# Designing a minibinder for a DUF3757 protein

The target is a DUF3757 domain-containing protein from Rhodobacterales, possibly just one domain of it.

Target sequence: MLALGLIAVSNSAFAAPPLTCEGYEPDWFLTLTETQAQIRFGRKTDFEIPQSNIAEGQENWPRAYTLIADFDTAIVLVNEVSCALAGREWPITAHVLTQRGQTPILLTGCCTVAE

The site is a face of strands and neighbouring loops, where hydrophobic I75, L77, L97 and L106 lie among polar residues such as T66, N79 and Q99. The binder, a 66-residue minibinder, meets it with its second and third helices.

Starting design: SKEENEKIVKETKEYIDENAKNVPEMMMIAMSTLNAAMQAGFSKEDIIFIQSELAGFLADKMKEEQ

This is the structural model for those sequences.
Amino acid sequence: MLALGLIAVSNSAFAAPPLTCEGYEPDWFLTLTETQAQIRFGRKTDFEIPQSNIAEGQENWPRAYTLIADFDTAIVLVNEVSCALAGREWPITAHVLTQRGQTPILLTGCCTVAE
Amino acid sequence: SKEENEKIVKETKEYIDENAKNVPEMMMIAMSTLNAAMQAGFSKEDIIFIQSELAGFLADKMKEEQ
Repeated sequence: MLALGLIAVSNSAFAAPPLTCEGYEPDWFLTLTETQAQIRFGRKTDFEIPQSNIAEGQENWPRAYTLIADFDTAIVLVNEVSCALAGREWPITAHVLTQRGQTPILLTGCCTVAE
Repeated sequence: SKEENEKIVKETKEYIDENAKNVPEMMMIAMSTLNAAMQAGFSKEDIIFIQSELAGFLADKMKEEQ
């Protein structure tokens, strides 16, 4: 009676926890949930996350997020790799590429699980 | 069109594989494609599709660099 359950189990992924990320030189901050993000780099910009991806064949990491706002886009890549920042060790490394008009800016830093 | 969007994704992935040496360079190429599509007047739905396909590819590349 449960054979249908076995057929349906072909692509299981765990939801990412919400993340708080930051970096220095330049200073930037990012909050991520499954559906929304906010990047603060000089100014605050709020993004929707219409889709995210886990690397092929992986359960949780690395992850990529598509961030969309009315006048900006960003790509966020995160991976569970130890990341040193300002004398602290963080569990997650992040790369954030913002469109920011006509000159994209690549931001690099670290993340931890947010509450 | 869907076919054009898929072709753009495929060509961008191939260009990344041939030309980029690390994840930062791959990300810059992906954003260059997105900027060109936006300047060409692609709809928001088209941009989300292209960006999401490229973002997934970049996550795969990030895993490979470990």

All structures and binding outcomes here are computational estimates, and none has been measured. Below, residues belong to the binder unless marked as the target's.

## A30V+D60H

A30 grazes target I75, and D60 hydrogen-bonds to the backbone of target E56. Is A30V+D60H predicted to bind less or more avidly than the starting design?

Less avidly. V30 still grazes target I75, while H60 only brushes target A55 and E56, and M27, M28 and M38 lose contacts. The missing hydrogen bond may matter, but either mutation could be responsible.

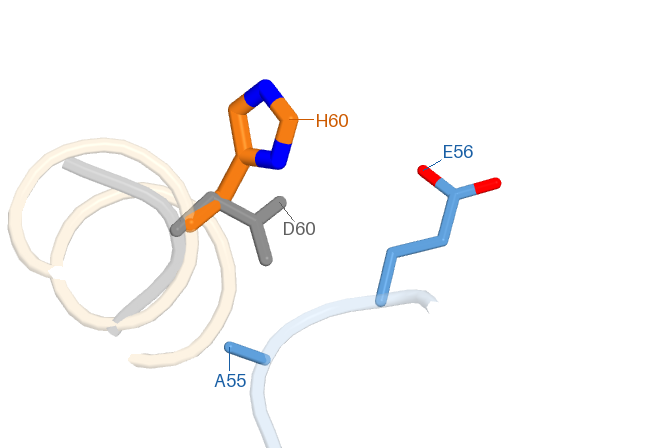
D60H beside target A55 and E56, with the old side chain gray, the new one orange and the target's residues blue. In every panel, a dashed line is a polar contact in that particular model; some don't hold up in repeat predictions, and the text doesn't count them.

## M62E

M62 rests against target P62, L77, V78 and N79. What is your verdict on M62E: tighter, looser or the same?

Tighter, by prediction. E62 lets go of target V78, keeps the others and hydrogen-bonds to target N79. Greasy methionine may be a poor match for this partly polar spot. M62E is carried forward.

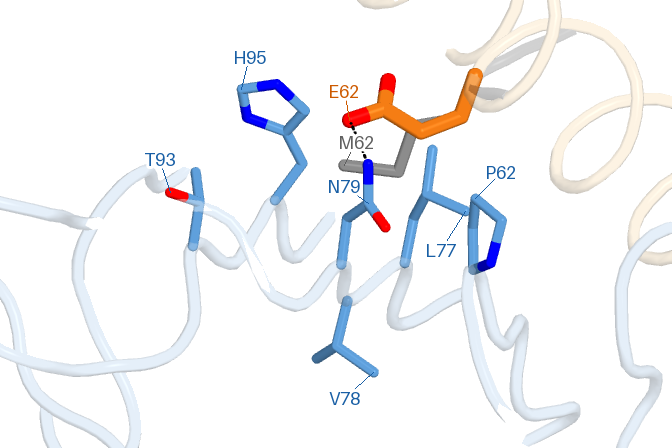
M62E with target P62, L77, V78 and N79.

## E65Q

E65 makes no lasting contact with the target. If E65Q were built, would it beat the best design so far?

Probably not; they are predicted to be even. Q65 also stays clear of the target, so the charge here seems unimportant. E65 stays.

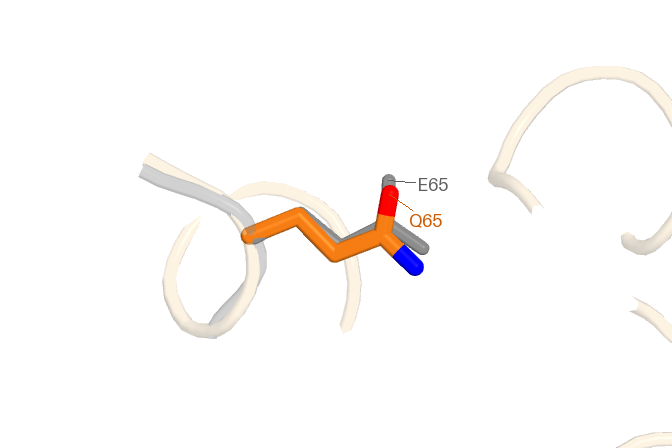
E65Q, with no target residue near enough to draw.

## M27F+S52T+A55S+A59E

M27 lies on target I75, L77, H95, L97 and L106. S52 touches target Q51 and hydrogen-bonds to target T66, A55 skims target N53, A64 and T66, and A59 meets target A55. Is M27F+S52T+A55S+A59E harmful or helpful?

Very harmful, the model suggests. No reliable binding arrangement emerges, so there are no new contacts to read. Larger side chains may crowd these close positions, but none can be singled out.

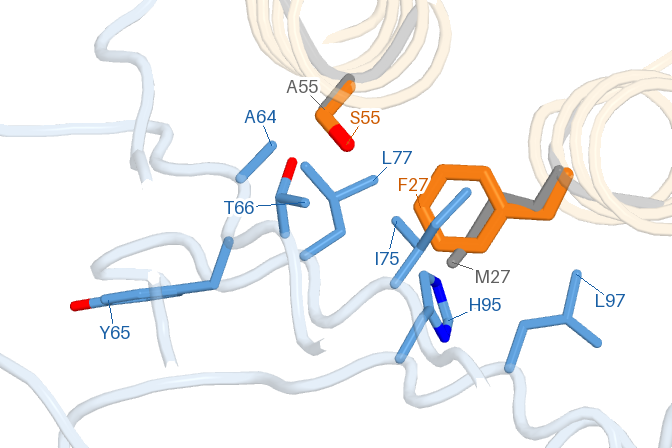
M27F and A55S, laid onto the earlier pose, near target A64, T66, I75, L77, H95 and L97.

## P24I

P24 sits against target L106. Would you expect P24I to bind less or more avidly than the best design so far?

Far less avidly, in the model. I24 still reaches target L106, but M27 loses that residue, M28 loses target P104, and E62's hydrogen bond disappears. Proline's rigid ring may set up the second helix so that its methionines land well.

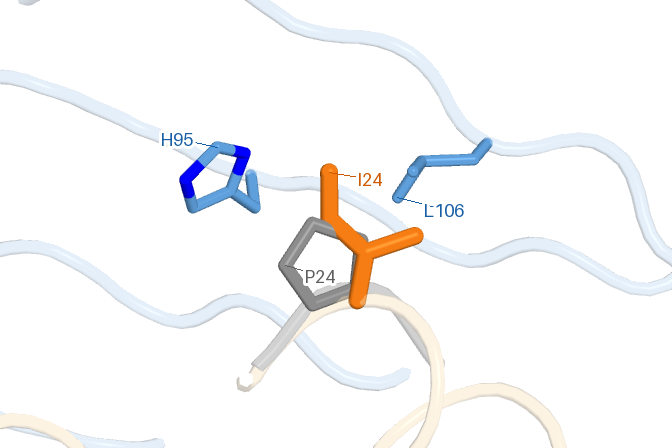
P24I beside target H95 and L106.

## D60G+E62Q

D60 bonds to the backbone of target E56, despite their like charges, and E62 bonds to target N79. Is D60G+E62Q tighter, looser or the same?

Much looser, as computed. G60 merely grazes target A55, and Q62 keeps its neighbours without the bond. Losing these bonds, or loosening the helix with glycine, could explain it.

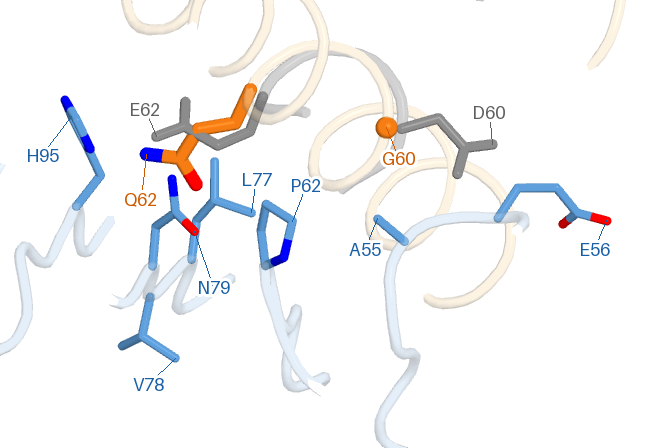
E62Q and D60G with target A55, E56, P62, L77 and N79.

## V23I+L34V

V23 lightly touches target L77, and L34 does the same to target I75. Would V23I+L34V outdo the best design so far?

Most likely, yes, according to the prediction. I23 now also brushes target H95, V34 grazes target T73 instead, and N35 settles against target Q99. The helix may seat better, though neither mutation can claim the credit alone. Both are kept.

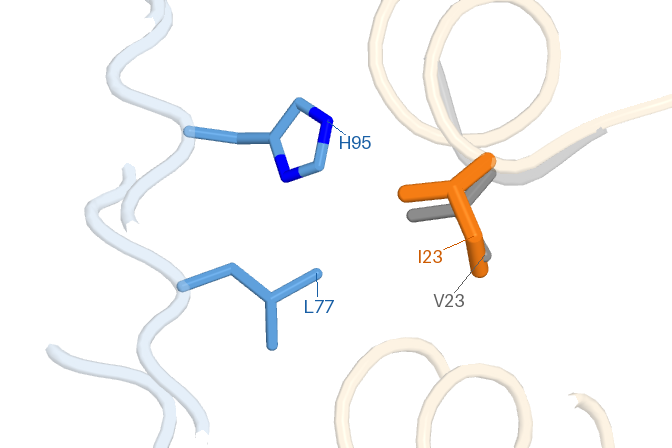
V23I beside target L77 and H95.

## Q51D

Q51 lies against target T66 and I75 and hydrogen-bonds to the backbone of target A74. Does Q51D harm or help?

It does great harm to predicted binding. D51 keeps both neighbours but bonds to target T66 instead, and K44 gains a salt bridge to target E48. Aspartate is probably too short to reach that backbone, and its charge may be costly beside a hydrophobic residue.

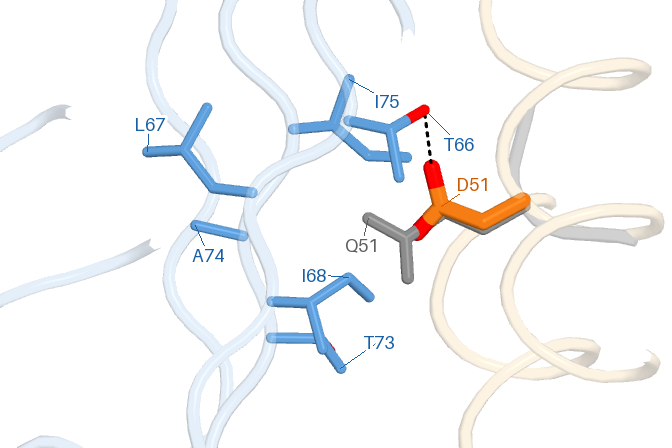
Q51D among target T66, I68, T73, A74 and I75.

## E62A

E62 touches target P62, L77 and N79, hydrogen-bonding to the last. Should E62A bind less or more avidly than the best design so far?

About equally avidly, by prediction. A62 keeps target P62 and L77, while K63 gains a bond to the backbone of target E56. The bond to target N79 thus looks dispensable, and the earlier gain may have come from removing methionine. E62 stays.

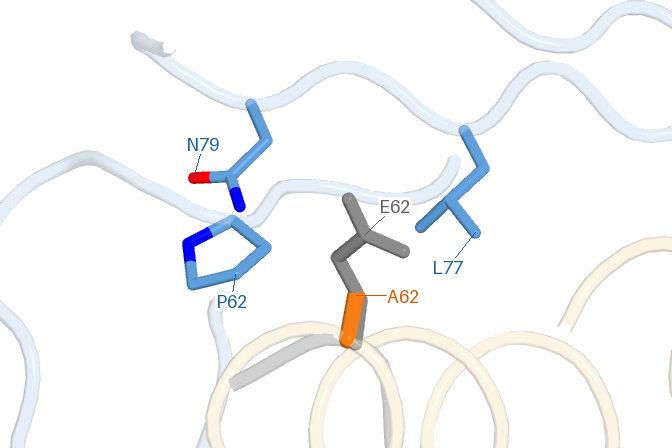
E62A with target P62, L77 and N79.

## D60W

D60 holds the backbone of target E56 through a hydrogen bond. What is your call on D60W: tighter, looser or the same?

Much looser, the model says. W60 finds no stable contact, and M38 leaves target T73. This lone mutation suggests that aspartate's small polar grip is worth more than hydrophobic bulk here.

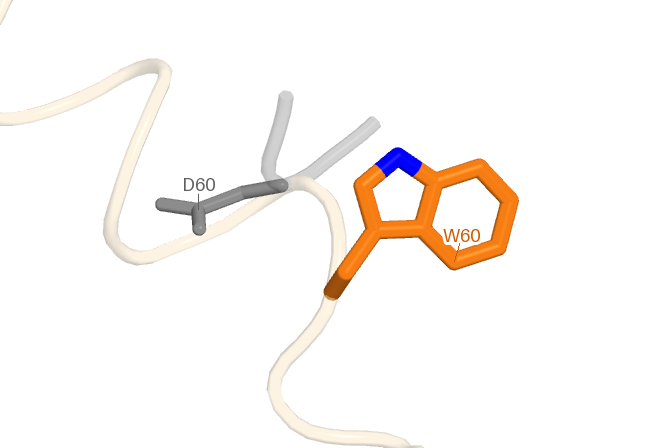
D60W, with the old binder laid onto the new pose and no target residue near enough to draw.

## A59L

A59 nestles against target A55. If built, would A59L beat the best design so far?

Probably not; it is predicted to fall far short. L59 reaches widely, to target N53, I54, A55, P62, R63, A64 and L77, yet M27 and L58 lose target I75 and M28 loses target L97. Leucine likely acts as a wedge, gaining local contacts at the expense of the hydrophobic centre.

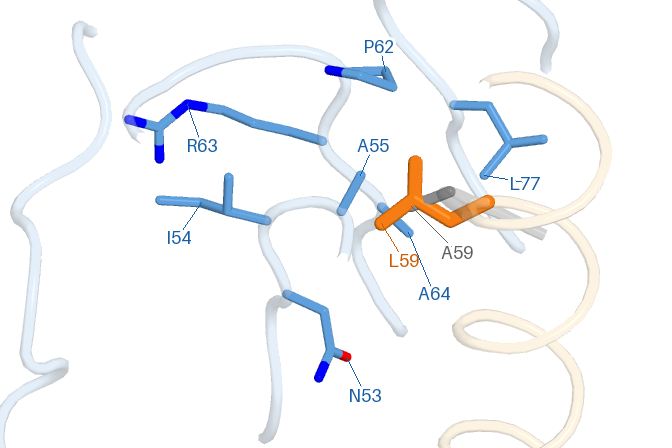
A59L among target N53, I54, A55, P62, R63, A64 and L77.

## M31F+A59V+K63E+Q66I

M31 covers target A74, I75, L97 and Q99, and A59 meets target A55. K63 leans on target Q58 and P62, while Q66 skims target P62, N79 and V81. Is M31F+A59V+K63E+Q66I harmful or helpful?

Very harmful, by the computed estimate. F31, V59 and E63 all reach more of the target, while I66 loses touch. M27 leaves target I75 and E62's bond breaks. Bulk at 59 is a suspect again, though not isolated here.

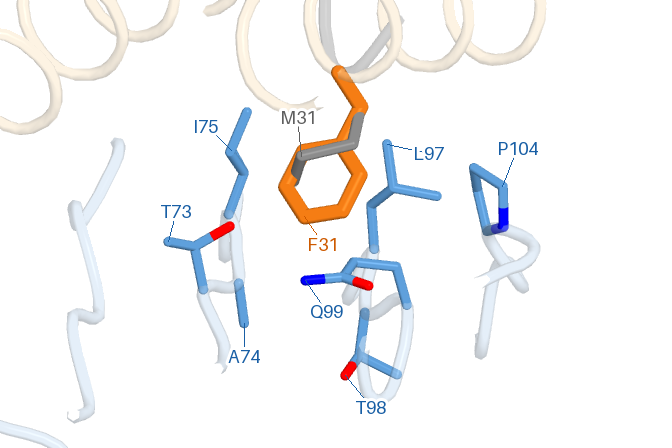
M31F with target T73, A74, I75, L97, Q99 and P104.

## M38V+S52A+G56E+E62H

M38 touches target T73, and G56 grazes target N53. S52 and E62 hydrogen-bond to target T66 and N79, respectively. Will M38V+S52A+G56E+E62H bind less or more avidly than the best design so far?

Far less avidly, in prediction. V38 falls out of contact, E56 presses on target N53, and A52 and H62 form neither bond. Since E62A tolerates losing the bond to target N79, other changes probably matter more.

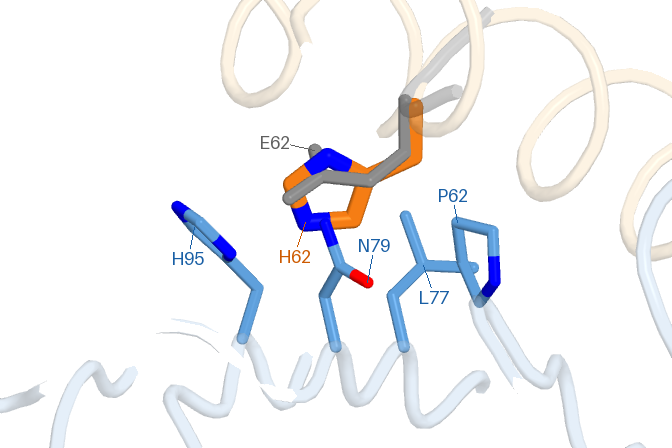
E62H with target P62, L77, N79 and H95.

## A59M+D60N

A59 sits against target A55, and D60 bonds to the backbone of target E56. Is A59M+D60N tighter, looser or the same?

Much looser by prediction, with no dependable placement on the target. Crowding at 59 would fit the A59L result, but losing aspartate may contribute too.

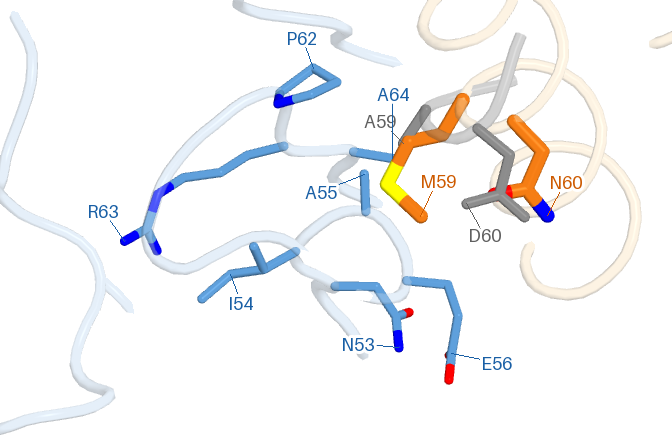
A59M and D60N near target N53, A55, E56, P62 and A64.

## V34L+E62M

V34 brushes target T73, and E62 bonds to target N79. Would V34L+E62M, which restores two starting residues, beat the best design so far?

Probably not; it falls short in the model. L34 grazes target I75, M62 keeps E62's neighbours without bonding, and M31 trades target A74 for T73. This agrees with methionine suiting position 62 poorly, though L34 may share the blame.

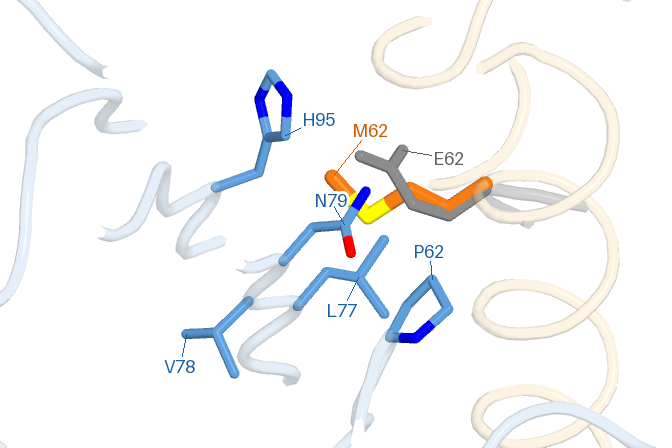
E62M with target P62, L77, V78 and N79.

## K10E+A36G+E45K+E65Q

None of K10, A36, E45 and E65 stays in touch with the target. Is K10E+A36G+E45K+E65Q harmful or helpful?

Helpful, the prediction suggests. The new residues also stay clear, but K44 gains a salt bridge to target E48, and M27 loses target L106. Any effect is presumably indirect, and the contacts do not settle its cause. All four mutations are carried forward.

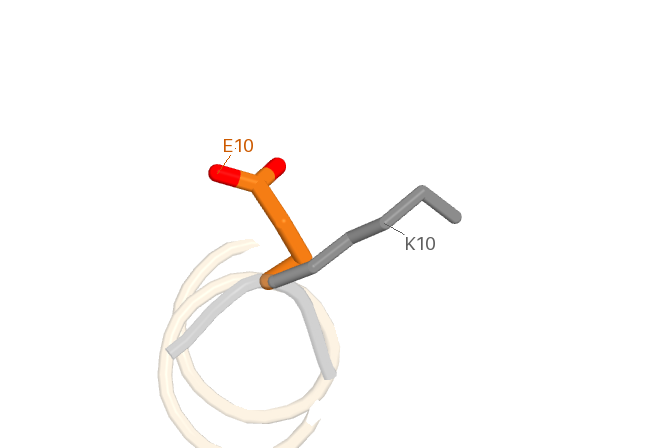
K10E, with no target residue near enough to draw.

## P24R+A30T

P24 rests on target L106, and A30 skims target I75. Do you expect P24R+A30T to bind less or more avidly than the best design so far?

Far less avidly, as modelled. The binder shifts, neither new residue holds the target, M31 loses target A74, and E62's bond breaks. As with P24I, removing proline may unsettle the helix, though T30 could contribute.

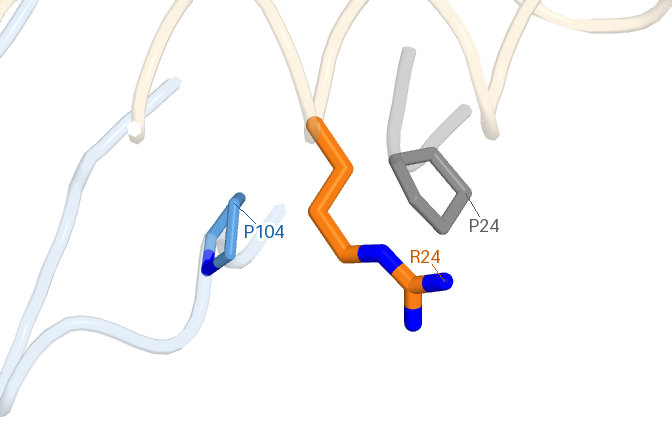
P24R near target P104, with the old binder laid onto the new pose.

## I23L+M38R+K44R+L58Y

I23 brushes target L77 and H95, and M38 lies on target T73 and Q99. K44 pairs with target E48, and L58 meets target I75. Is I23L+M38R+K44R+L58Y tighter, looser or the same?

Much looser, by prediction. L23 sits closer, R44 and Y58 keep their partners, and R38 loses target Q99. M27 gains target L106 but leaves target I75 and L77, and M28 leaves target L97. Disturbing this hydrophobic centre is a likely cause, with no single mutation identifiable.

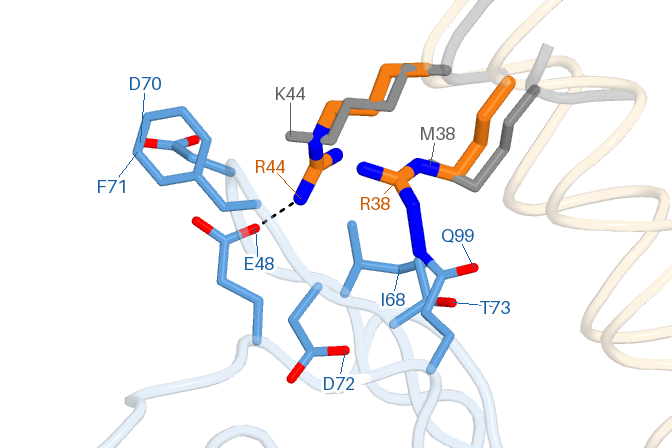
M38R and K44R near target E48, I68, T73 and Q99.

## K63N

K63 leans on target Q58 and P62. If K63N were built, would it beat the best design so far?

Probably not; the prediction has them level. N63 keeps both contacts and adds target A55, so a positive charge seems unnecessary. K63 stays.

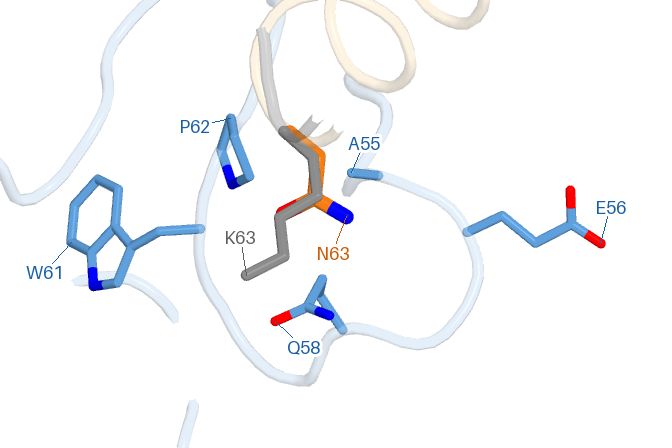
K63N with target A55, Q58 and P62.

## What the target wants

The best design overall carries K10E+V23I+L34V+A36G+E45K+M62E+E65Q. It is predicted to bind far better than the start, with a confidently modelled interface.

Final design: SKEENEKIVEETKEYIDENAKNIPEMMMIAMSTVNGAMQAGFSKKDIIFIQSELAGFLADKEKEQQ

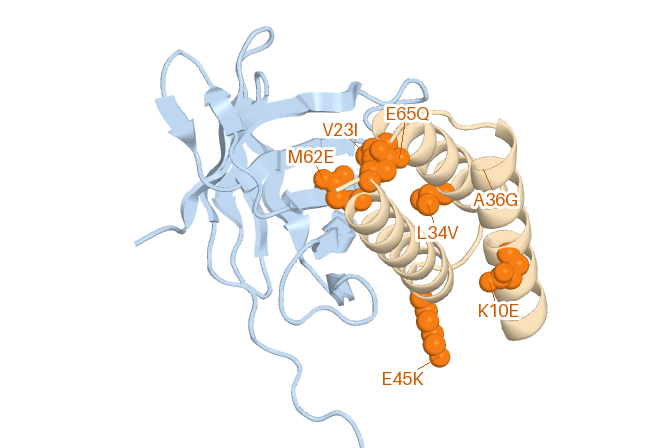
The final complex, with the target pale blue, the binder pale orange and side chains that differ from the start as orange spheres.

The predictions favor a hydrophobic centre, with flexible M27, M28 and M31, supported by L58, spread over target I75, L77, L97 and P104. Rigid P24 borders it at target L106, and I48 covers target P50 and I68.

Around that centre, they favor polar side chains of the right reach: Q51 for the backbone of target A74 and D60 for the backbone of target E56. S52 bonding to target T66, N35 bonding to target Q99 and K44 pairing with target E48 complete the rim, though none is tested alone. Glutamate or alanine suits position 62, and lysine or asparagine suits 63.

They disfavor replacing P24 or D60, putting aspartate at 51, enlarging A59 and restoring methionine at 62. Extra contacts at one position are a poor trade when the central methionines lose theirs.